The target is a GUN4-like domain-containing protein from Moorena.

Target sequence: MCLVFLESCFLVGWKPKPVLAQKTVKVQPDTEAVNLNLLQPDNLPTDGSVITADTISQTKLTTPSFWWADEQFGGKLLDNWLAYPSKGRVDLVVNRQLWSLLNYLGRYAFINKMGNVARDYDYNTRVFNQRGKPLGAYTCDGNSMCQVEVCIPGQVPLAGKVSTFCQLSQN

Starting nanobody binder: QVQLQESGGGLVQAGGSLRLSCAASGSSVSDYFIGWYRQAPGKQRELVAVILDGLTDYADSVKGRFTISRDNAKNTVYLQMDSLRPEDTAVYYCNAVPILNLLPDYWGQGTQVTVSS

Folding the sequences together gives this model.
Amino acid sequence: MCLVFLESCFLVGWKPKPVLAQKTVKVQPDTEAVNLNLLQPDNLPTDGSVITADTISQTKLTTPSFWWADEQFGGKLLDNWLAYPSKGRVDLVVNRQLWSLLNYLGRYAFINKMGNVARDYDYNTRVFNQRGKPLGAYTCDGNSMCQVEVCIPGQVPLAGKVSTFCQLSQN
Amino acid sequence: QVQLQESGGGLVQAGGSLRLSCAASGSSVSDYFIGWYRQAPGKQRELVAVILDGLTDYADSVKGRFTISRDNAKNTVYLQMDSLRPEDTAVYYCNAVPILNLLPDYWGQGTQVTVSS
């Protein structure tokens, strides 16, 4: 009988990093534009490359699902999502008018709470409105460092701190 | 509808400490996400600390020096501010956002913190 779990836990401590700390690049969201065309009925993916709220599974509940989380702490803010399993990323689409009413704390809280739900599925999170404007992101470097970004309308970040994600829809 | 009252501001020398309080009435703080903002003269109001169902986070400028906490029995949220610097001088505001709908948000009147060099 193998009791590997108990003994392996004692012997398989994760190794400490080298004495020189590895440079940690601040984790940045993906910078590709949101592809809202995939949410149109005729464009709904069926091959599992993109999962939305409208994706149907023949054998089990489709994951990820964000309706339960939205009901718990976002009201009717969430319209849909685009999850990309091969990228480990979900793009959430929220109601533009409701988002405009939120203050910074509300926007931060939504992104943080929904981002944490997405991490349970091993996804990083980007947030957009229905017009494809970037609103924020929850991006993790594995499980150890996560960063919430809230895009501030009309502000240009300083050089050296420029977030290209918040500038995506500025073409 | 919640009403918020800040207290604990004042004048302190650099390197000193202050503890701000945000006392809530009319509703329980546990029904809200709570944040502390600050606004220095001529600057935009900025969020410096948040508490979300026991999760806390901080602006980079205050991380390691400020601690947000909640006492549900007293219906109060605190901001412990240590190692204060002159650039922490601002009016500090408590803000509450309902968990369920994120709207409307509620503000206190603010409390002045002045850090002298």

All structures and outcomes here come from computed predictions, not from measurements.

## Variant 1

Q: In the binder's CDR3, Ile99 grazes target Gln72 and Phe73, while Asp105 packs against and hydrogen-bonds to target Asn103. Had the binder carried p.Ile99Asp and p.Asp105Asn, would its predicted hold be firmer?

A: Yes, it is predicted to be firmer, and this becomes the parent sequence. Asn105 keeps the old contacts, and Asp99 makes a backbone hydrogen bond to target Trp68. Binder Leu102 gains packing and a backbone hydrogen bond with target Gln72, though binder Leu103 leaves target Leu102. The loop may sit better, but neither mutation can be credited alone.

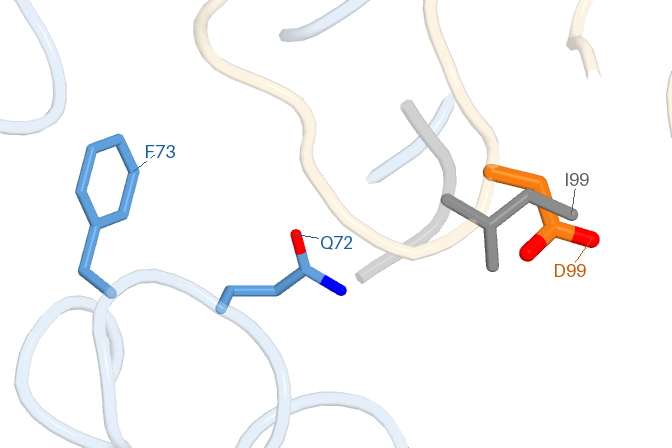
Mutation p.Ile99Asp (old side chain gray, new orange), with target Gln72 and Phe73 (blue). In every panel, a dashed line is a polar contact in that particular model; a bond that most other predictions lack is treated as absent in the text.

## Variant 2

Q: Binder Leu52 in CDR2 touches target Tyr108, Ala109 and Asn112; Val97 in CDR3 touches target Leu105. With p.Leu52Val and p.Val97Leu, is predicted binding tightened or loosened?

A: Greatly loosened, by the look of the prediction. Leu97 keeps its partner, but the shorter Val52 loses target Asn112. Binder Asp57 loses its hydrogen bond to target Tyr108, and binder Asp60 its salt bridge to target Lys26. The resized side chains may shift the binder along the target's helix.

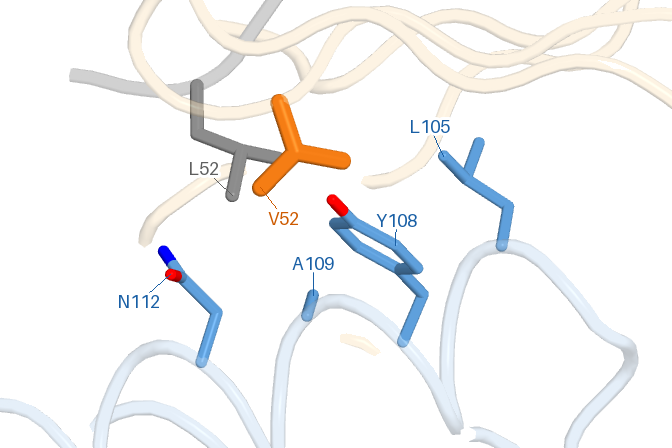
Mutation p.Leu52Val, with target Leu105, Tyr108, Ala109 and Asn112.

## Variant 3

Q: Binder Phe33 in CDR1 rests against target Trp68, Ala109 and Lys113. Does p.Phe33Tyr leave predicted binding better or worse than that of the parent sequence?

A: Worse, as modelled. Tyr33 touches target Leu105 and Ala109. CDR3 gains some packing, but binder Asp53 loses its salt bridge to target Lys113, and binder Asp99 its bond to target Trp68. The added hydroxyl probably fits poorly in these largely nonpolar surroundings.

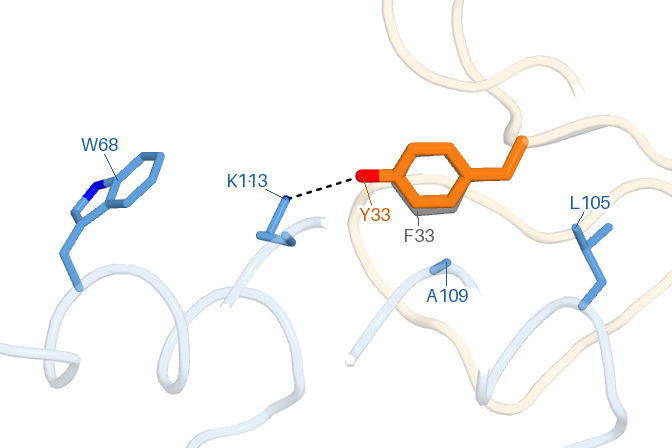
Mutation p.Phe33Tyr, with target Trp68, Leu105, Ala109 and Lys113.

## Variant 4

Q: Binder Asp57 in CDR2 packs against and hydrogen-bonds to target Tyr108; binder Leu102 touches target Trp68, Gln72, Leu102 and Phe110. Claim: p.Asp57Thr with p.Leu102Ile improves predicted binding. Agree or disagree?

A: Disagree; it is predicted to bind far worse. No reliable placement on the target emerges, so contacts cannot explain the result.

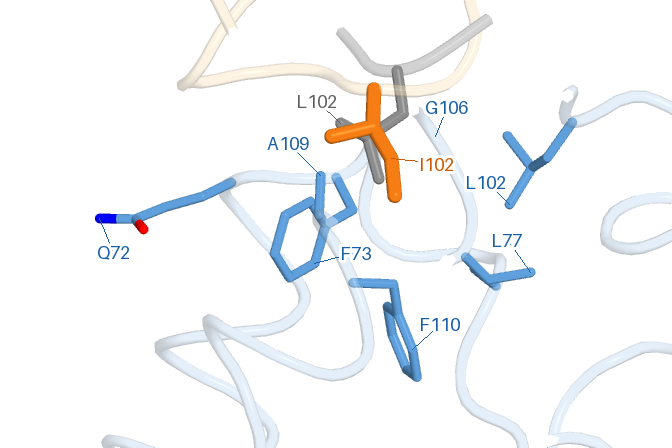
Mutation p.Leu102Ile, with target residues including Gln72, Leu102 and Phe110.

## Variant 5

Q: Binder Asp99 has its backbone bond to target Trp68, and binder Leu103 lies against target Phe73 and Leu101. What do p.Asp99Ile and p.Leu103Ala do to predicted binding?

A: They severely impair predicted binding, leaving the binder's position uncertain. Ile99 is tolerated in the starting design, so the loss of nonpolar bulk at binder position 103 may contribute.

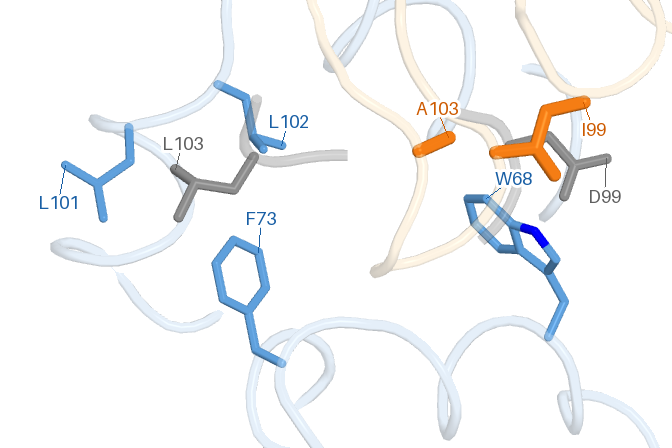
Mutations p.Asp99Ile and p.Leu103Ala overlaid on the parent's pose, with target Trp68, Phe73, Leu101 and Leu102.

## Variant 6

Q: Binder Leu55 in CDR2 only brushes target Asn112 and Asn116. Would p.Leu55Arg be expected to give a firmer hold?

A: Yes, the computed hold is firmer, making this the parent sequence. Arg55 lies against target Tyr108 and hydrogen-bonds both to it and to the backbone of target Cys146. Arginine's length and hydrogen-donating tip likely reach partners that leucine cannot. Binder Leu47, Asp57 and Asp60 also engage target Leu158, although binder Phe33 loses target Trp68 and binder Asn105 loosens from target Asn103.

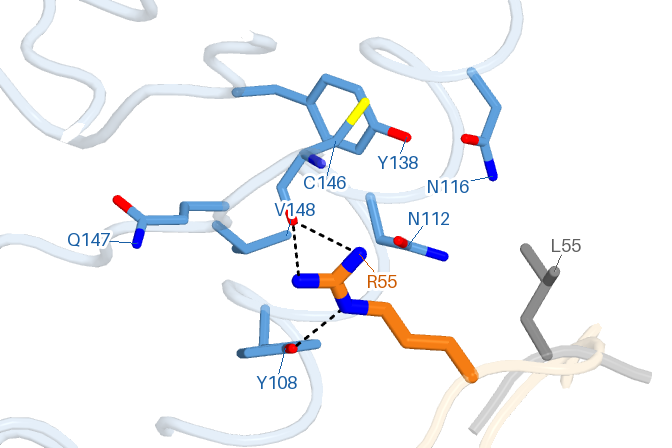
Mutation p.Leu55Arg, with target residues including Tyr108, Asn112, Asn116 and Cys146.

## Variant 7

Q: Binder Gly35 in CDR1 skims target Leu105, and binder Asp99 bonds to target Trp68. With p.Gly35Ser and p.Asp99Met, does modelled binding tighten or loosen?

A: It loosens sharply in the prediction, with no trustworthy complex to inspect. Serine might crowd a space that suits glycine, or methionine might unsettle CDR3, but both ideas are conjecture.

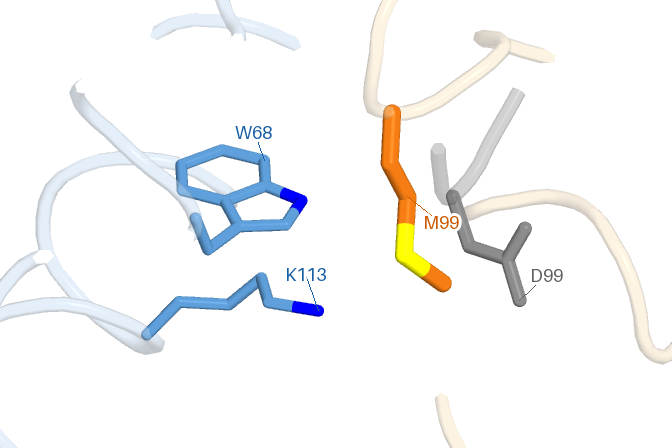
Mutation p.Asp99Met overlaid on the parent's pose, with target Trp68 and Lys113.

## Variant 8

Q: Binder Asp99 bonds to target Trp68, while binder Leu102 nestles among target Trp68, Gln72, Leu102, Gly106 and Phe110. Is predicted binding better or worse with p.Asp99Tyr and p.Leu102Phe?

A: Worse, as computed. Tyr99 merely grazes target Gln72, Phe102 packs only against target Phe73, and both positions lose their backbone hydrogen bonds. The rings may be too bulky for the loop's earlier fit.

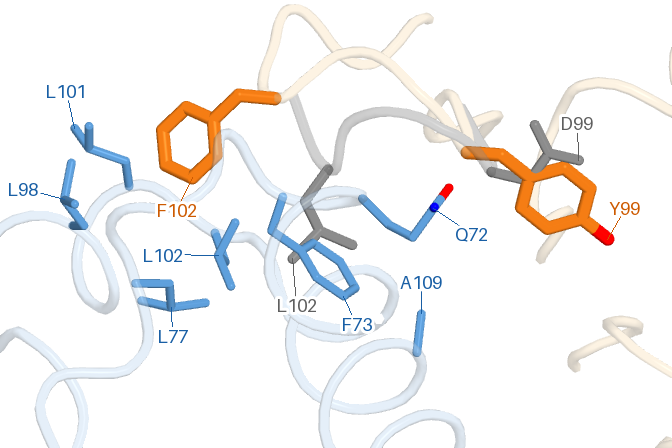
Mutations p.Asp99Tyr and p.Leu102Phe, with target residues including Gln72, Phe73 and Leu102.

## Variant 9

Q: Binder Leu52 touches target Tyr108 and Asn112; binder Asp57 bonds to target Tyr108 and packs against it and target Leu158. Claim: p.Leu52Ser with p.Asp57Ala makes a better predicted binder. Agree or disagree?

A: Disagree; predicted binding is worse. Ser52 scarcely reaches target Asn112, Ala57 retains only packing with target Tyr108, and binder Asp60 loses its backbone bond to target Leu158. The smaller side chains probably cover this patch less well.

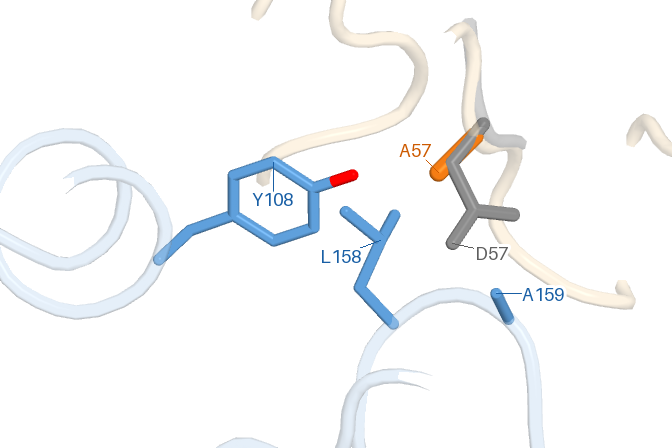
Mutation p.Asp57Ala, with target Tyr108, Leu158 and Ala159.

## Variant 10

Q: Binder Asp57 contacts target Tyr108 and Leu158, and Leu100 in CDR3 makes a backbone hydrogen bond to target Gln72. How do p.Asp57Val and p.Leu100Ser affect predicted binding?

A: They impair it in the model. Val57 keeps the packing but not the hydrogen bond, and Ser100 only brushes target Glu71 and Gln72. Binder Arg55 loses its bonds to target Tyr108 and Cys146, suggesting that the neighbouring aspartate helps orient it.

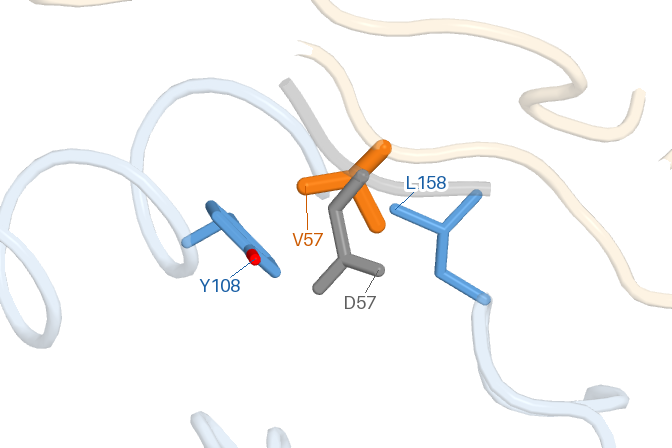
Mutation p.Asp57Val, with target Tyr108 and Leu158.

## Variant 11

Q: Binder Arg55 hydrogen-bonds to target Tyr108 and the backbone of target Cys146. Had the binder carried p.Arg55Ile, would its modelled grip be firmer?

A: No, it is predicted to hold less firmly. Ile55 only grazes target Asn112, and binder Leu100 loses its bond to target Gln72. Like leucine, isoleucine seems to lack the reach and polar tip this site favors.

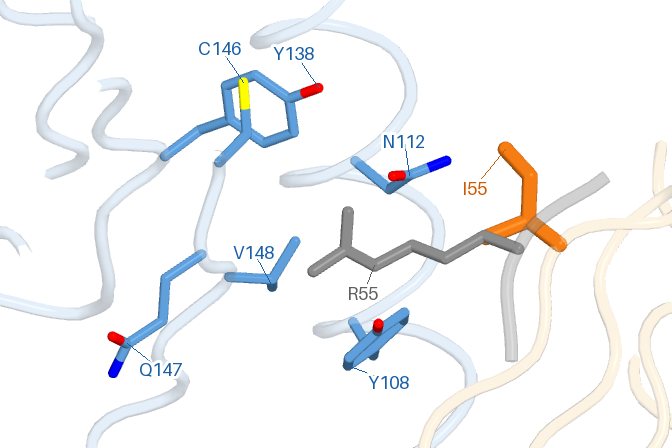
Mutation p.Arg55Ile, with target residues including Tyr108, Asn112 and Cys146.

## Variant 12

Q: In CDR2, Asp57 contacts target Tyr108 and Leu158, while Tyr58 just skims the latter. With p.Asp57Ser and p.Tyr58Phe, is predicted binding tightened or loosened?

A: Much loosened, going by the prediction. Ser57 still bonds to target Tyr108 but loses target Leu158, and Phe58 finds no lasting partner. Binder Arg55 again loses its hydrogen bonds. The missing negative charge may matter, though Ala57 lacks it too without those losses, so the removed tyrosine hydroxyl could share the blame.

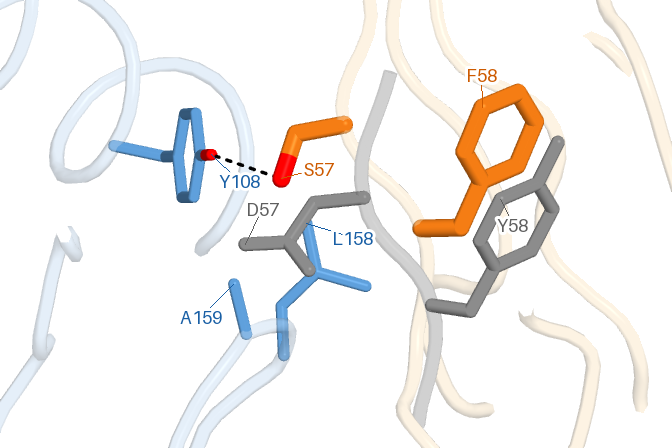
Mutations p.Asp57Ser and p.Tyr58Phe, with target Tyr108, Leu158 and Ala159.

## Variant 13

Q: Binder Phe33 touches target Ala109 and Lys113; binder Leu103 touches target Phe73, Leu101 and Leu102. Do p.Phe33Leu and p.Leu103Ile leave predicted binding better or worse?

A: Worse, as modelled. Ile103 keeps the same partners, Leu33 trades target Lys113 for Leu105, and binder Arg55 gains a bond to target Asn112. Losing the aromatic ring may be costly, but the contacts give no clear explanation.

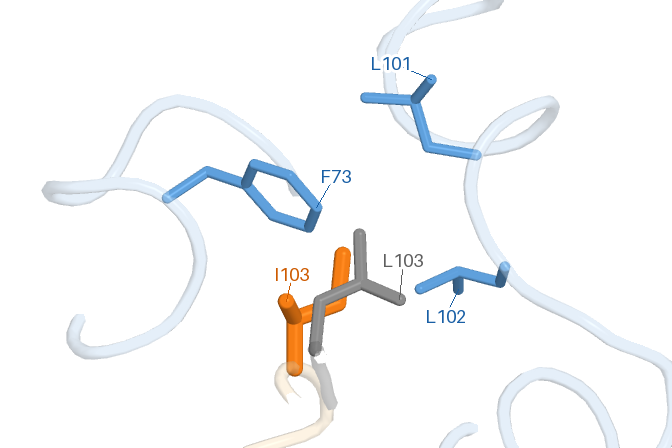
Mutation p.Leu103Ile, with target Phe73, Leu101 and Leu102.

## Variant 14

Q: Binder Leu100 has a backbone bond to target Gln72, and binder Leu103 meets target Phe73, Leu101 and Leu102. Claim: p.Leu100Thr with p.Leu103Phe improves predicted binding. Agree or disagree?

A: Agree; it is predicted to bind better and becomes the parent sequence. Thr100 keeps the backbone bond, and Phe103 touches target Phe73 and Leu101. Binder Phe33 gains target Leu105, while binder Val97 loses target Gly106. The new ring may suit this nonpolar patch, though the contacts show no obvious net gain and neither mutation is tested alone.

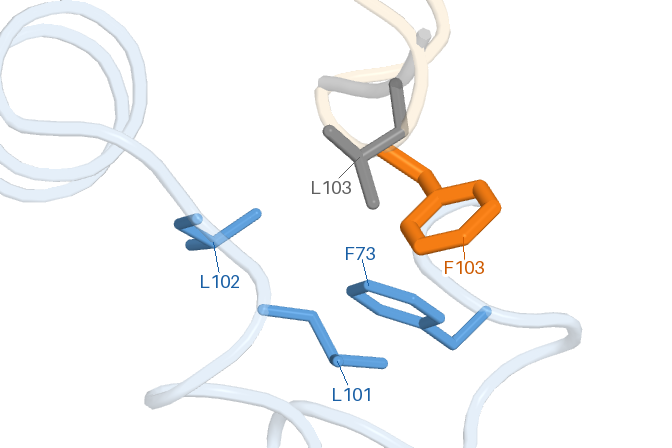
Mutation p.Leu103Phe, with target Phe73, Leu101 and Leu102.

## Variant 15

Q: Binder Phe33 rests on target Leu105, Ala109 and Lys113, and Asp53 in CDR2 forms a salt bridge with that lysine. What do p.Phe33Trp and p.Asp53Tyr do to predicted binding?

A: They weaken predicted binding. Tyr53 loses the salt bridge and makes no stable contact. Trp33 spreads over target Leu105, Tyr108, Ala109 and Asn112, while binder Leu52 loses its packing there, plausibly displaced by the larger ring.

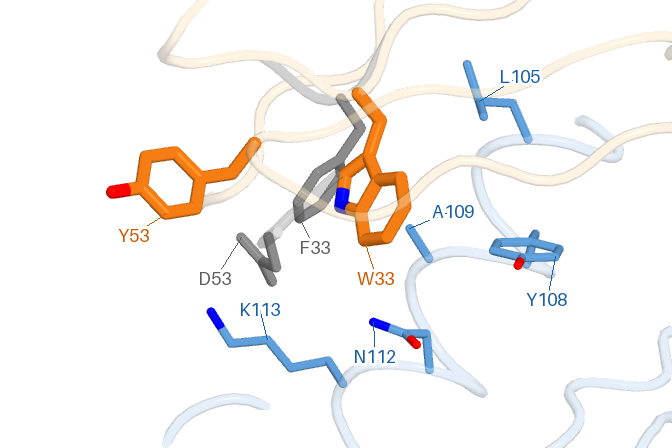
Mutations p.Phe33Trp and p.Asp53Tyr, with target Leu105, Tyr108, Ala109, Asn112 and Lys113.

## Variant 16

Q: Binder Phe103 lies against target Phe73 and Leu101, and binder Asn105 grazes target Asn103. Would p.Phe103Glu with p.Asn105Ser be expected to hold more firmly?

A: No, the predicted hold is less firm. Ser105 hydrogen-bonds to target Asn103, but Glu103 keeps only target Phe73. Putting a charge on a nonpolar patch probably costs more than the new bond returns.

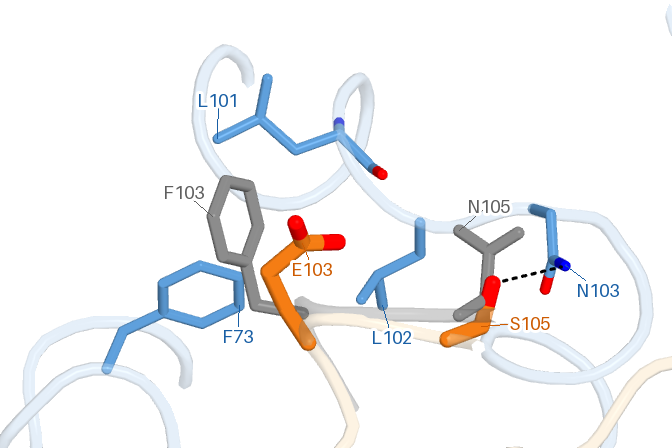
Mutations p.Phe103Glu and p.Asn105Ser, with target Phe73, Leu101, Leu102 and Asn103.

## The resulting design

Variant 14 is the overall best, predicted to bind far better than the start, with a confidently modelled interface. It carries p.Leu55Arg, p.Ile99Asp, p.Leu100Thr, p.Leu103Phe and p.Asp105Asn.

Final sequence: QVQLQESGGGLVQAGGSLRLSCAASGSSVSDYFIGWYRQAPGKQRELVAVILDGRTDYADSVKGRFTISRDNAKNTVYLQMDSLRPEDTAVYYCNAVPDTNLFPNYWGQGTQVTVSS

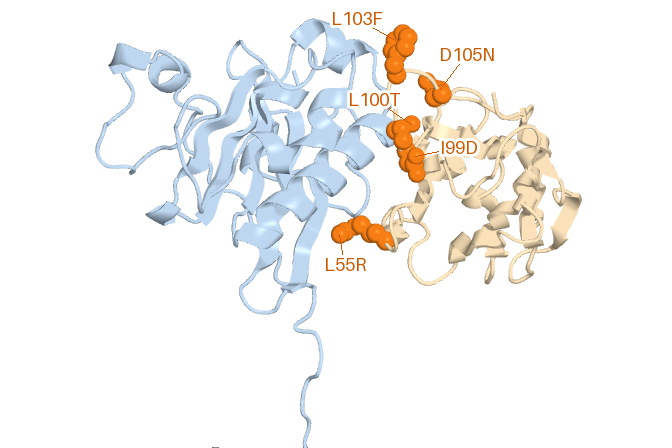
The final complex, with the target pale blue, the binder pale orange and the changed side chains as orange spheres.

## What this target wants

The predictions favor nonpolar cover over the target helix bearing Leu105, Tyr108 and Ala109, supplied by binder Phe33, Val50, Leu52 and Val97. Around it they favor charged side chains: binder Asp53 for target Lys113, binder Asp57 for target Tyr108, and binder Arg55 for target Tyr108 and the Cys146 backbone. Binder Tyr37, Gln44 and Asn95 add hydrogen bonds, but their importance is untested.

In CDR3, the predictions favor Asp99, Thr100 and Leu102, whose backbone bonds reach target Trp68 and Gln72. Binder Leu102 also packs among nonpolar target residues, and binder position 103 suits a large nonpolar side chain against target Phe73 and Leu101.

They disfavor shrinking binder Leu52, replacing binder Phe33, Asp57, Asp99 or Leu102, an aliphatic residue at position 55, and a small or charged one at 103. Only the preferences for Arg55 and for Phe33 over tyrosine rest on single mutations; the others are inferred from paired changes and modelled contacts.